# Editing a nanobody against an EthD domain-containing protein

The target is an EthD domain-containing protein from Helotiales.

Target sequence: MAPTTVTFLYPVVPVTSKPFNFEYYLATHMPWVQKSWSKFGLQKWEVMKLDPVGGYTTELIMHWESLEAFRKALEEDSVDIMADIPNFSTVSPVQIWGDVVGGN

Starting nanobody, numbered sequentially along its chain: QVQLQESGGGLVQAGGSLRLSCAASGSTLRTMVMGWYRQAPGKEREQVAGIAILGETAYADSVKGRFTISRDNDTVYLQMNSLKPEDTAVYYCAADYLLGGIRREDFYYWGQGTQVTVSS

Computed backbone of the complex, before any changes:
């Protein structure tokens, strides 16, 4: 199976909404994700604060052994992790994913 | 294994209302993106509505203002008001753990469908 990158993109929110909570995300949410999903094949993750001109404020990039590994993590151990999203975001993320077809 | 089952279809006169329900077994729906689709005879299946995990919604232009998608932990609903004969179709619910967006055709789990027939 090909290594896969899965990216979560959090859209820009109206100025009247709470902004994305990077402090909570990095201190609480992502350590929990790492602990829970490493056994399914999560290899590395990176979080970026984005320039909002592109329509998104926050990007999580995850490197997985395969898309099947990520789907298995979602199927087996995602309910509480995904239920935590309101603690750092007022909007649902969009995921994009693909097989790694090149790199160094 | 997630299994989806639609209910609430039937025959209704134009201008009437129906509410479709889609129940899940084998998992909860609250961590999934959900959609409603329809397929009329001889036509391609089209997305009618979608809903993201925090409740953001999208609708096809042909149903906007008349249809409302909503959800709870185990059930997604489609409230259909001001029904027209053109709304006659088999309606399917769909779900996926992959959160690719709410306007999409690539859902992993699908229900068996429920018939909606709108008479003149």
């Amino acid at each position: 199976m090909a290594p896969t990158t899965v990216t979560f993109l959090y859209p820009v929110v109206p100025v009247t909404s709470k902004p994305f909570n990077f402090e909570y995300y990095l201190a609480t949410h992502m350590p929990w994700v790492q602990k829970s999903w490493s056994k399914f094949g999560l290899q590395k993750w990176e979080v970026m604060k984005l320039d909002p001109v592109g329509g998104y404020t926050t990007e999580l990039i995850m490197h997985w052994e395969s898309l099947e590994a990520f789907r298995k993590a979602l199927e087996e151990d995602s309910v509480d992790i995904m239920a935590d999203i309101p603690n750092f975001s007022t909007v649902s993320p969009v995921q994009i994913w693909g097989d790694v077809v090149g790199g160094n | 294994q997630v299994q989806l089952q639609e209910s609430g279809g039937g025959l209704v006169q134009a201008g009437g209302s129906l509410r479709l329900s889609c129940a899940a077994s084998g998992s909860t729906l609250r961590t999934m993106v959900m959609g409603w689709y329809r397929q009329a005879p001889g036509k391609e299946r089209e997305q009618v509505a979608g809903i993201a995990i925090l409740g953001e919604t999208a609708y096809a232009d042909s149903v906007k203002g008349r249809f409302t998608i909503s959800r709870d932990n185990d059930t997604v609903y489609l409230q259909m008001n001001s029904l027209k004969p053109e709304d006659t179709a088999v309606y399917y619910c769909a779900a996926d753990y992959l959160l690719g967006g709410i306007r999409r055709e690539d859902f992993y789990y699908w229900g068996q469908g429920t018939q909606v027939t709108v008479s003149s």

Every structure and binding outcome here is a computational prediction, and none comes from an assay.

## CDR3 on the target's strand and helix

Q: After G to Y at position 101, is the starting binder predicted to bind more or less avidly?

A: More avidly, it seems. G101 only grazes the target's V94, whereas tyrosine lies against V94 and I96, plausibly covering their hydrophobic surface with its ring. The binder's G100 also gains a backbone hydrogen bond with target Q95, and its L98 reaches target L67. This design becomes the reference, the best so far, on which the next step builds.

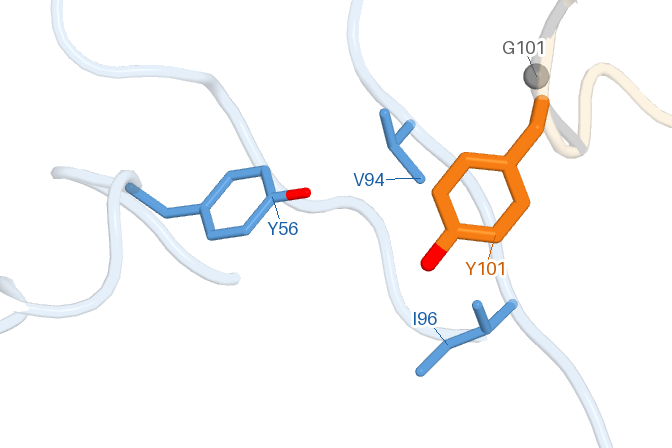
G to Y at position 101 near target Y56, V94 and I96, with the old side chain gray, the new one orange and target residues blue. Throughout, dashed lines are the polar contacts of just the one model drawn; the discussion ignores those that don't recur across predictions.

Q: Is predicted binding worse or better with Y to H at position 97?

A: Worse. Both rings rest against the target's L74 and E75, but the loop's hold on the strand changes. Binder L99 gains a backbone-to-backbone hydrogen bond with target Q95, while G100 loses its own and Y101 leaves target I96. That exchange may explain the decline. The reference keeps Y97.

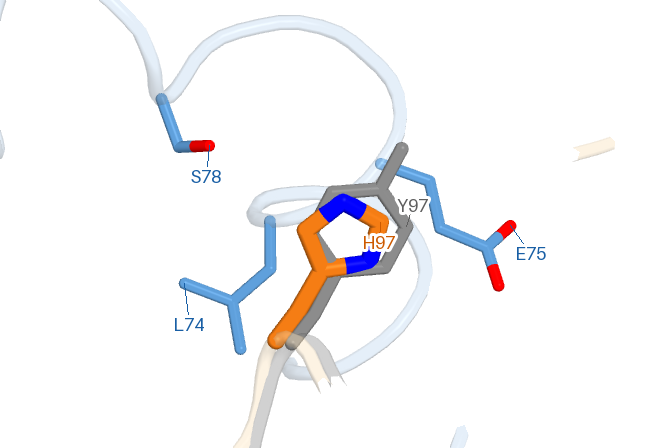
Y to H at position 97, beside target L74, E75 and S78.

## CDR1 and CDR2 around target V79 and P86

Q: Is the variant with R to K at position 30 likely to gain or lose affinity?

A: Likely to lose it. R30 forms a salt bridge with target D80 in the starting design, but in the reference it merely brushes V79 and A83. Lysine brushes only A83. The binder's G100 also loses its bond to target Q95, a distant effect that these faint contacts do not explain. R30 stays.

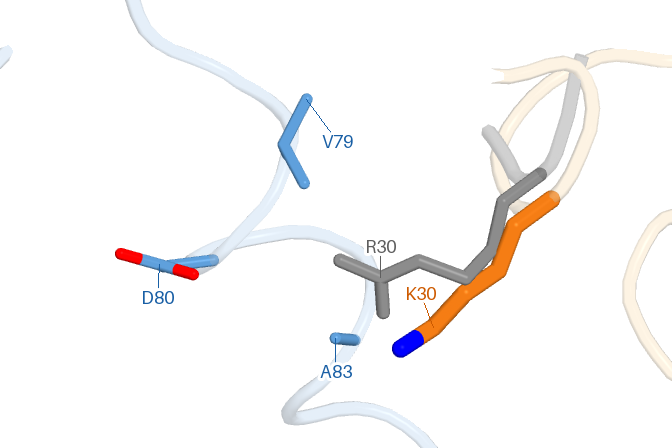
R to K at position 30, near target V79, D80 and A83.

Q: How does L to A at position 54 alter recognition of the target?

A: Predicted recognition worsens sharply. L54 nestles against the target's P86, V91 and S92, and its backbone hydrogen-bonds to S92. The alanine variant cannot be placed reliably on the target, so its contacts are unknown. A methyl group is probably too small to replace leucine on this patch, and the edit is dropped.

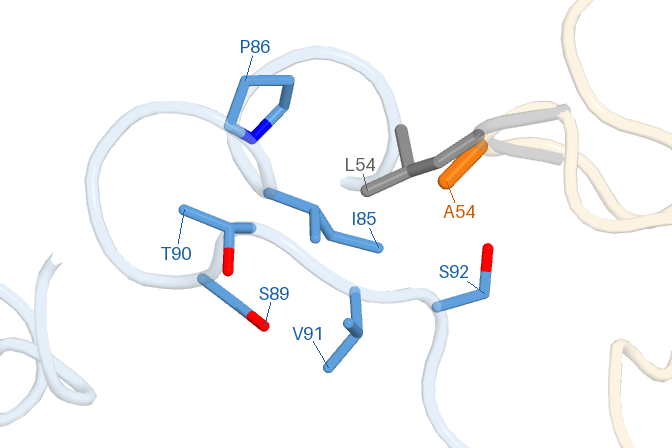
L to A at position 54, with the variant overlaid on the earlier pose beside target I85, P86, V91 and S92.

Q: How would binding shift if the binder took on T to V at position 28?

A: It is predicted to weaken. T28 leans on the target's V79, while valine, despite being similar in shape and more hydrophobic, makes no lasting contact. Elsewhere, binder Y97 gains a backbone hydrogen bond to target Q95, and L99 stops packing against that residue. Threonine's hydroxyl may help position CDR1, so its removal could cost the contact. T28 remains.

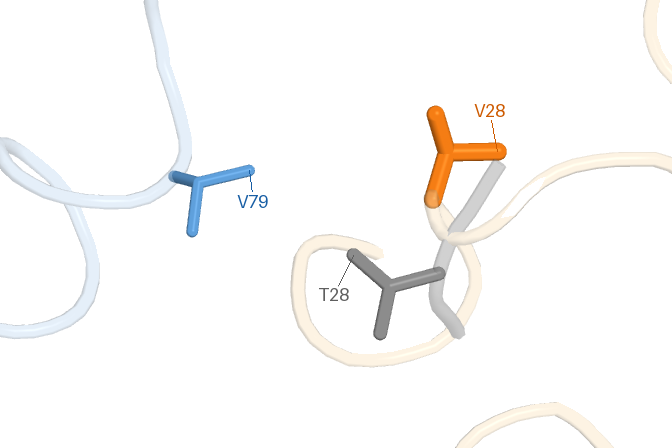
T to V at position 28, near target V79.

## The target's S92 loop and adjoining strand

Q: Is L to I at position 99 predicted to strengthen or weaken binding?

A: Predicted to weaken it. Isoleucine preserves leucine's packing and backbone hydrogen bond with target Q95, and adds P93. However, binder L98 loses target L67, and Y101 loses target I96. Branching closer to the backbone may unsettle these neighbours. The reference keeps L99.

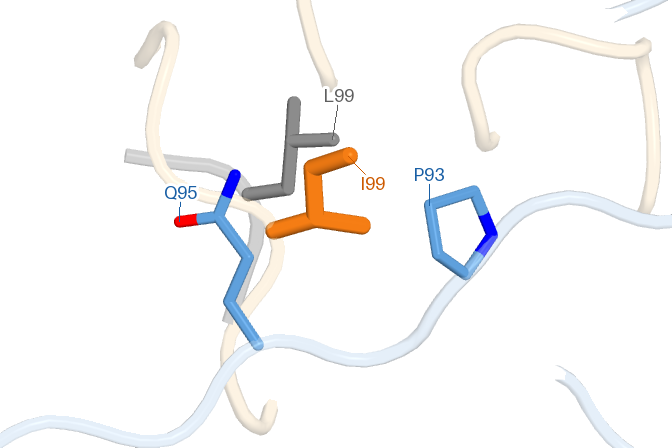
L to I at position 99, beside target P93 and Q95.

Q: After E to D at position 56, does the modelled binder bind more or less avidly?

A: Much less avidly, it seems. E56 lies against the target's S92 and hydrogen-bonds to both its side chain and its backbone. Aspartate keeps only the side-chain bond. The binder also loses the G100 bond to target Q95 and the Y101 contact with target I96. With charge unchanged, shorter reach is the likely problem. E56 stays.

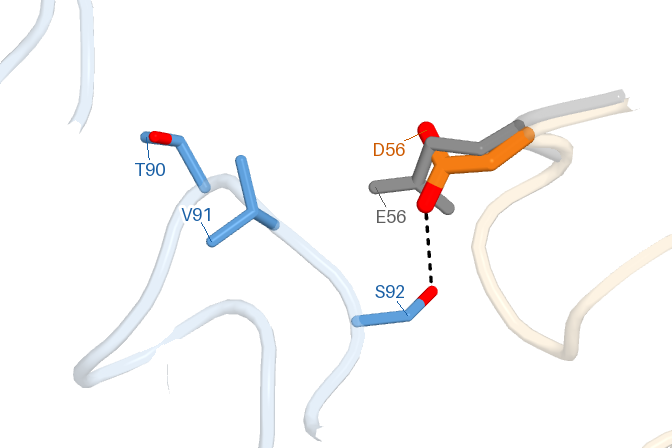
E to D at position 56, beside target T90, V91 and S92.

Q: Is predicted binding worse or better with L to F at position 99?

A: Worse. Phenylalanine retains both interactions with target Q95 and also reaches target F8, M82 and P93, so the contacts do not explain the loss. Both replacements touch more of the target than leucine, suggesting that fit matters more here than added contact. The edit is set aside.

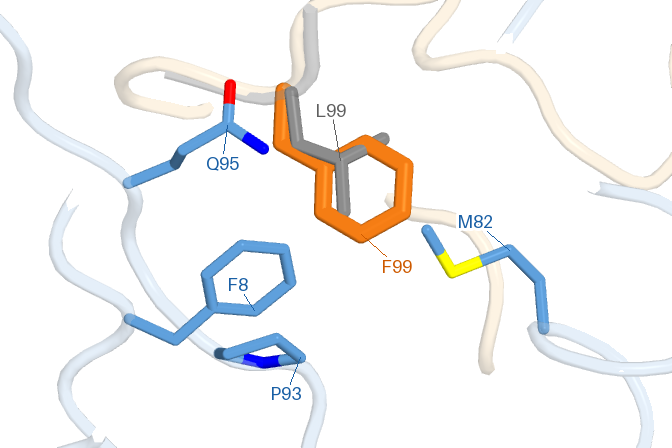
L to F at position 99, among target F8, M82, P93 and Q95.

Q: Is the variant with A to Q at position 52 likely to gain or lose affinity?

A: Likely to gain it. Alanine hardly reaches the target's S92, whereas glutamine settles against it, joining binder L54 and E56. The binder's L99 also picks up target M82. No new hydrogen bond appears, so closer packing is the likelier benefit. The reference now carries Q52 and Y101.

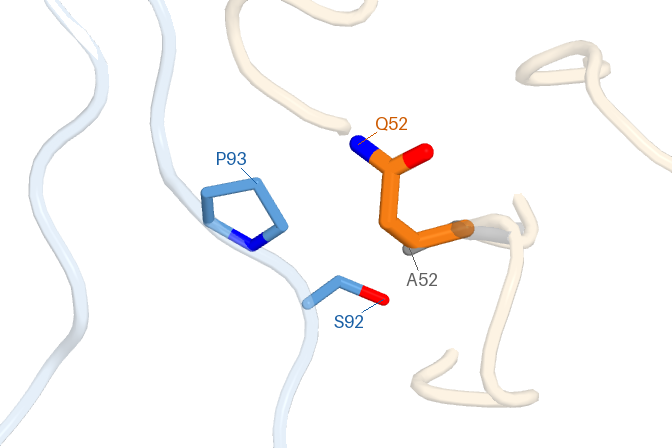
A to Q at position 52, beside target S92 and P93.

Q: How does E to H at position 56 alter recognition of the target?

A: Predicted recognition becomes far worse, and no dependable binding arrangement emerges. Glutamate bonds to both the backbone and side chain of target S92, a geometry that a rigid ring probably cannot reproduce. Together with the aspartate step, this suggests a need for both reach and well-placed hydrogen-bond acceptors. E56 is retained.

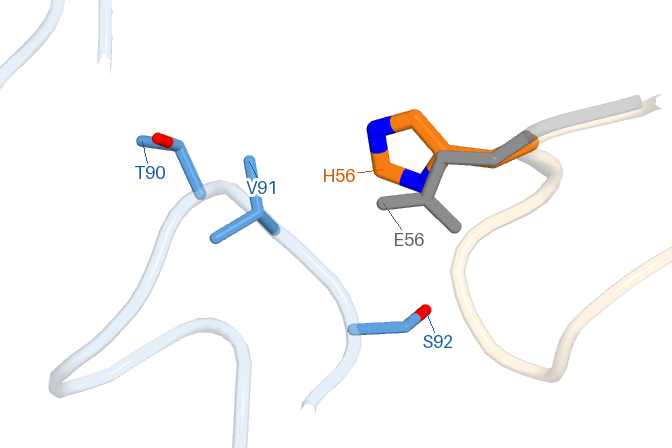
E to H at position 56, near target T90, V91 and S92.

Q: How would binding shift if the binder took on G to D at position 100?

A: It would likely weaken. G100 forms a backbone-to-backbone hydrogen bond with target Q95, while aspartate loses it and just skims V94. Glycine may permit a backbone shape that aspartate resists, and a charge is a poor partner for valine. The reference keeps G100.

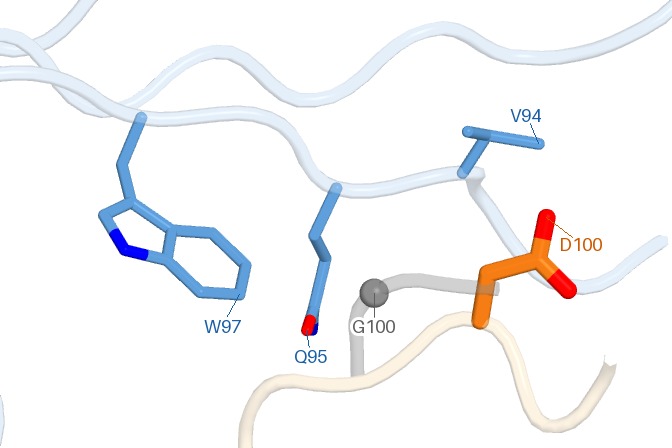
G to D at position 100, near target V94, Q95 and W97.

Q: Is L to G at position 54 predicted to strengthen or weaken binding?

A: Predicted to weaken it greatly. In this reference, L54 touches target I85, P86, V91 and S92 and makes its backbone bond to S92. Glycine holds none of these, and the binder shifts position. Its T31 leaves target V79, Q52 leaves target S92, and E56 loses its bond to the S92 backbone. As with alanine, removing hydrophobic bulk seems to remove an anchor. L54 stays.

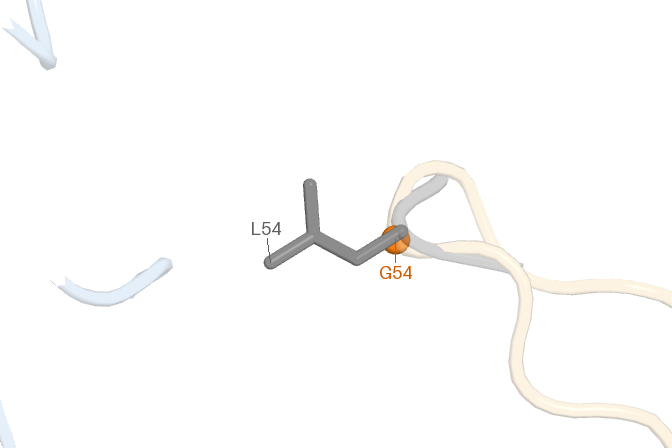
L to G at position 54, with the old binder overlaid on the new pose and no target residue close enough to draw.

## The target's helices, from L67 to A83

Q: After Y to R at position 97, is the binder expected to bind more or less avidly?

A: More avidly, it seems. Arginine rests against target L74 and E75, as tyrosine and histidine do, while binder Y109 loses its hydrogen bond to E75. The contacts do not explain the gain. A long, positively charged side chain may suit acidic E75 better than either ring, although no salt bridge appears here. R97 joins the reference.

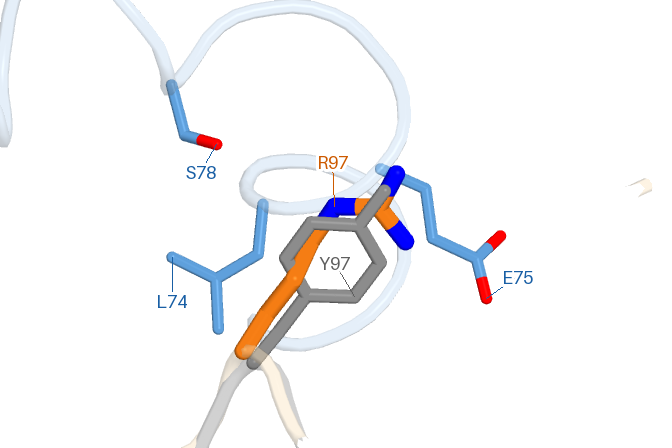
Y to R at position 97, beside target L74, E75 and S78.

Q: Is predicted binding worse or better with L to F at position 98?

A: Neither; it is about the same. Leucine sits among target F70, R71, L74 and W97, and phenylalanine adds L67. Binder R97 also gains a salt bridge with target E75, and Y109 regains its hydrogen bond there. This largely hydrophobic patch seems to accept either side chain without rewarding the extra contacts. The reference keeps L98.

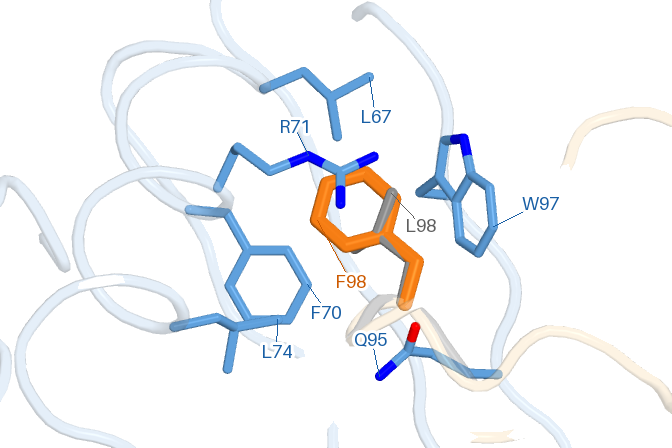
L to F at position 98, among target L67, F70, R71, L74 and W97.

Q: In the present reference, is R to K at position 30 likely to gain or lose affinity?

A: Likely neither; affinity probably holds. Arginine lightly touches target V79, D80 and A83, and lysine only A83. This time the binder's G100 keeps its bond to target Q95, suggesting that the earlier penalty depends on the surrounding design. R30 stays.

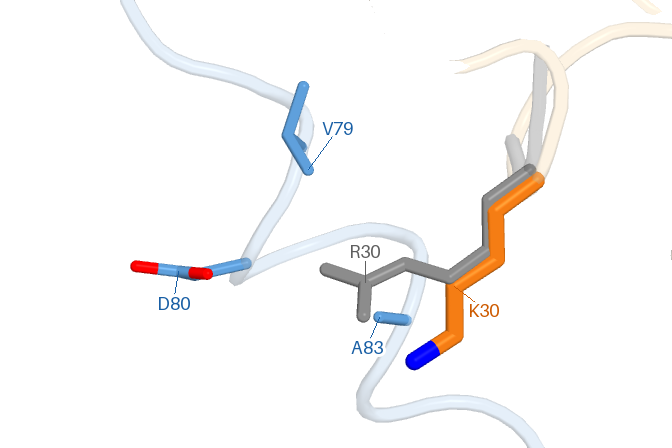
R to K at position 30, near target V79, D80 and A83.

Q: How does D to N at position 96 alter recognition of the target?

A: Predicted recognition worsens greatly. D96 forms a salt bridge with target R71, whereas neutral asparagine finds no stable partner. Binder L98 and Y108 also leave R71, and G100 loses its bond to target Q95. New contacts from binder L54, L98 and F107 to target T90, Q95 and L67, respectively, do not compensate. The charge pair probably holds this part of CDR3 in place. D96 is kept.

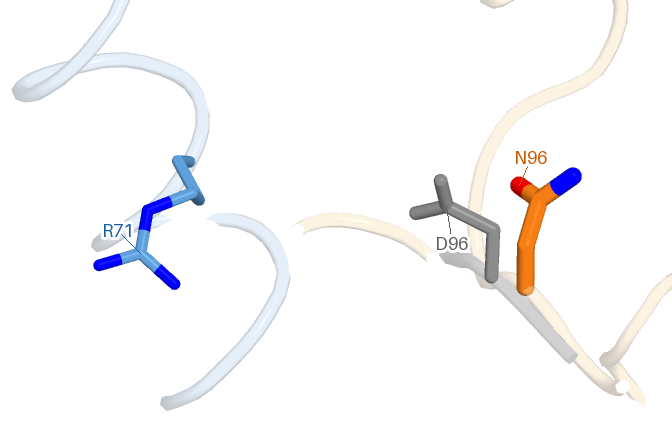
D to N at position 96, beside target R71.

## The whole interface

The best design combines G to Y at position 101, A to Q at position 52 and Y to R at position 97. Its interface is modelled with confidence, and its predicted binding is far better than the starting nanobody's.

Final sequence: QVQLQESGGGLVQAGGSLRLSCAASGSTLRTMVMGWYRQAPGKEREQVAGIQILGETAYADSVKGRFTISRDNDTVYLQMNSLKPEDTAVYYCAADRLLGYIRREDFYYWGQGTQVTVSS

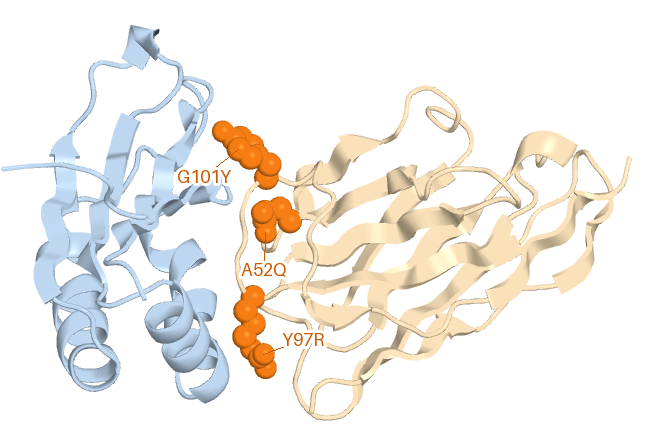
The final complex, with the target pale blue, the binder pale orange and the changed side chains as orange spheres.

The predictions favor three anchors on the binder: hydrophobic L54 against target P86 and V91, long acidic E56 bonding to target S92, and negatively charged D96 paired with target R71. Shrinking the first, shortening or replacing the second, and neutralising the third bring the largest predicted losses.

Along the target's strand, they favor leucine at binder position 99 over isoleucine or phenylalanine, glycine at 100 for the backbone bond to Q95, and tyrosine at 101 to cover V94 and I96. Glutamine at 52 adds packing against target S92.

On the helices, they favor arginine at binder position 97 beside target E75, either leucine or phenylalanine at 98, and threonine over valine at 28. Avoid choosing edits for added contact alone, especially when they loosen the hold on target R71, S92 or Q95.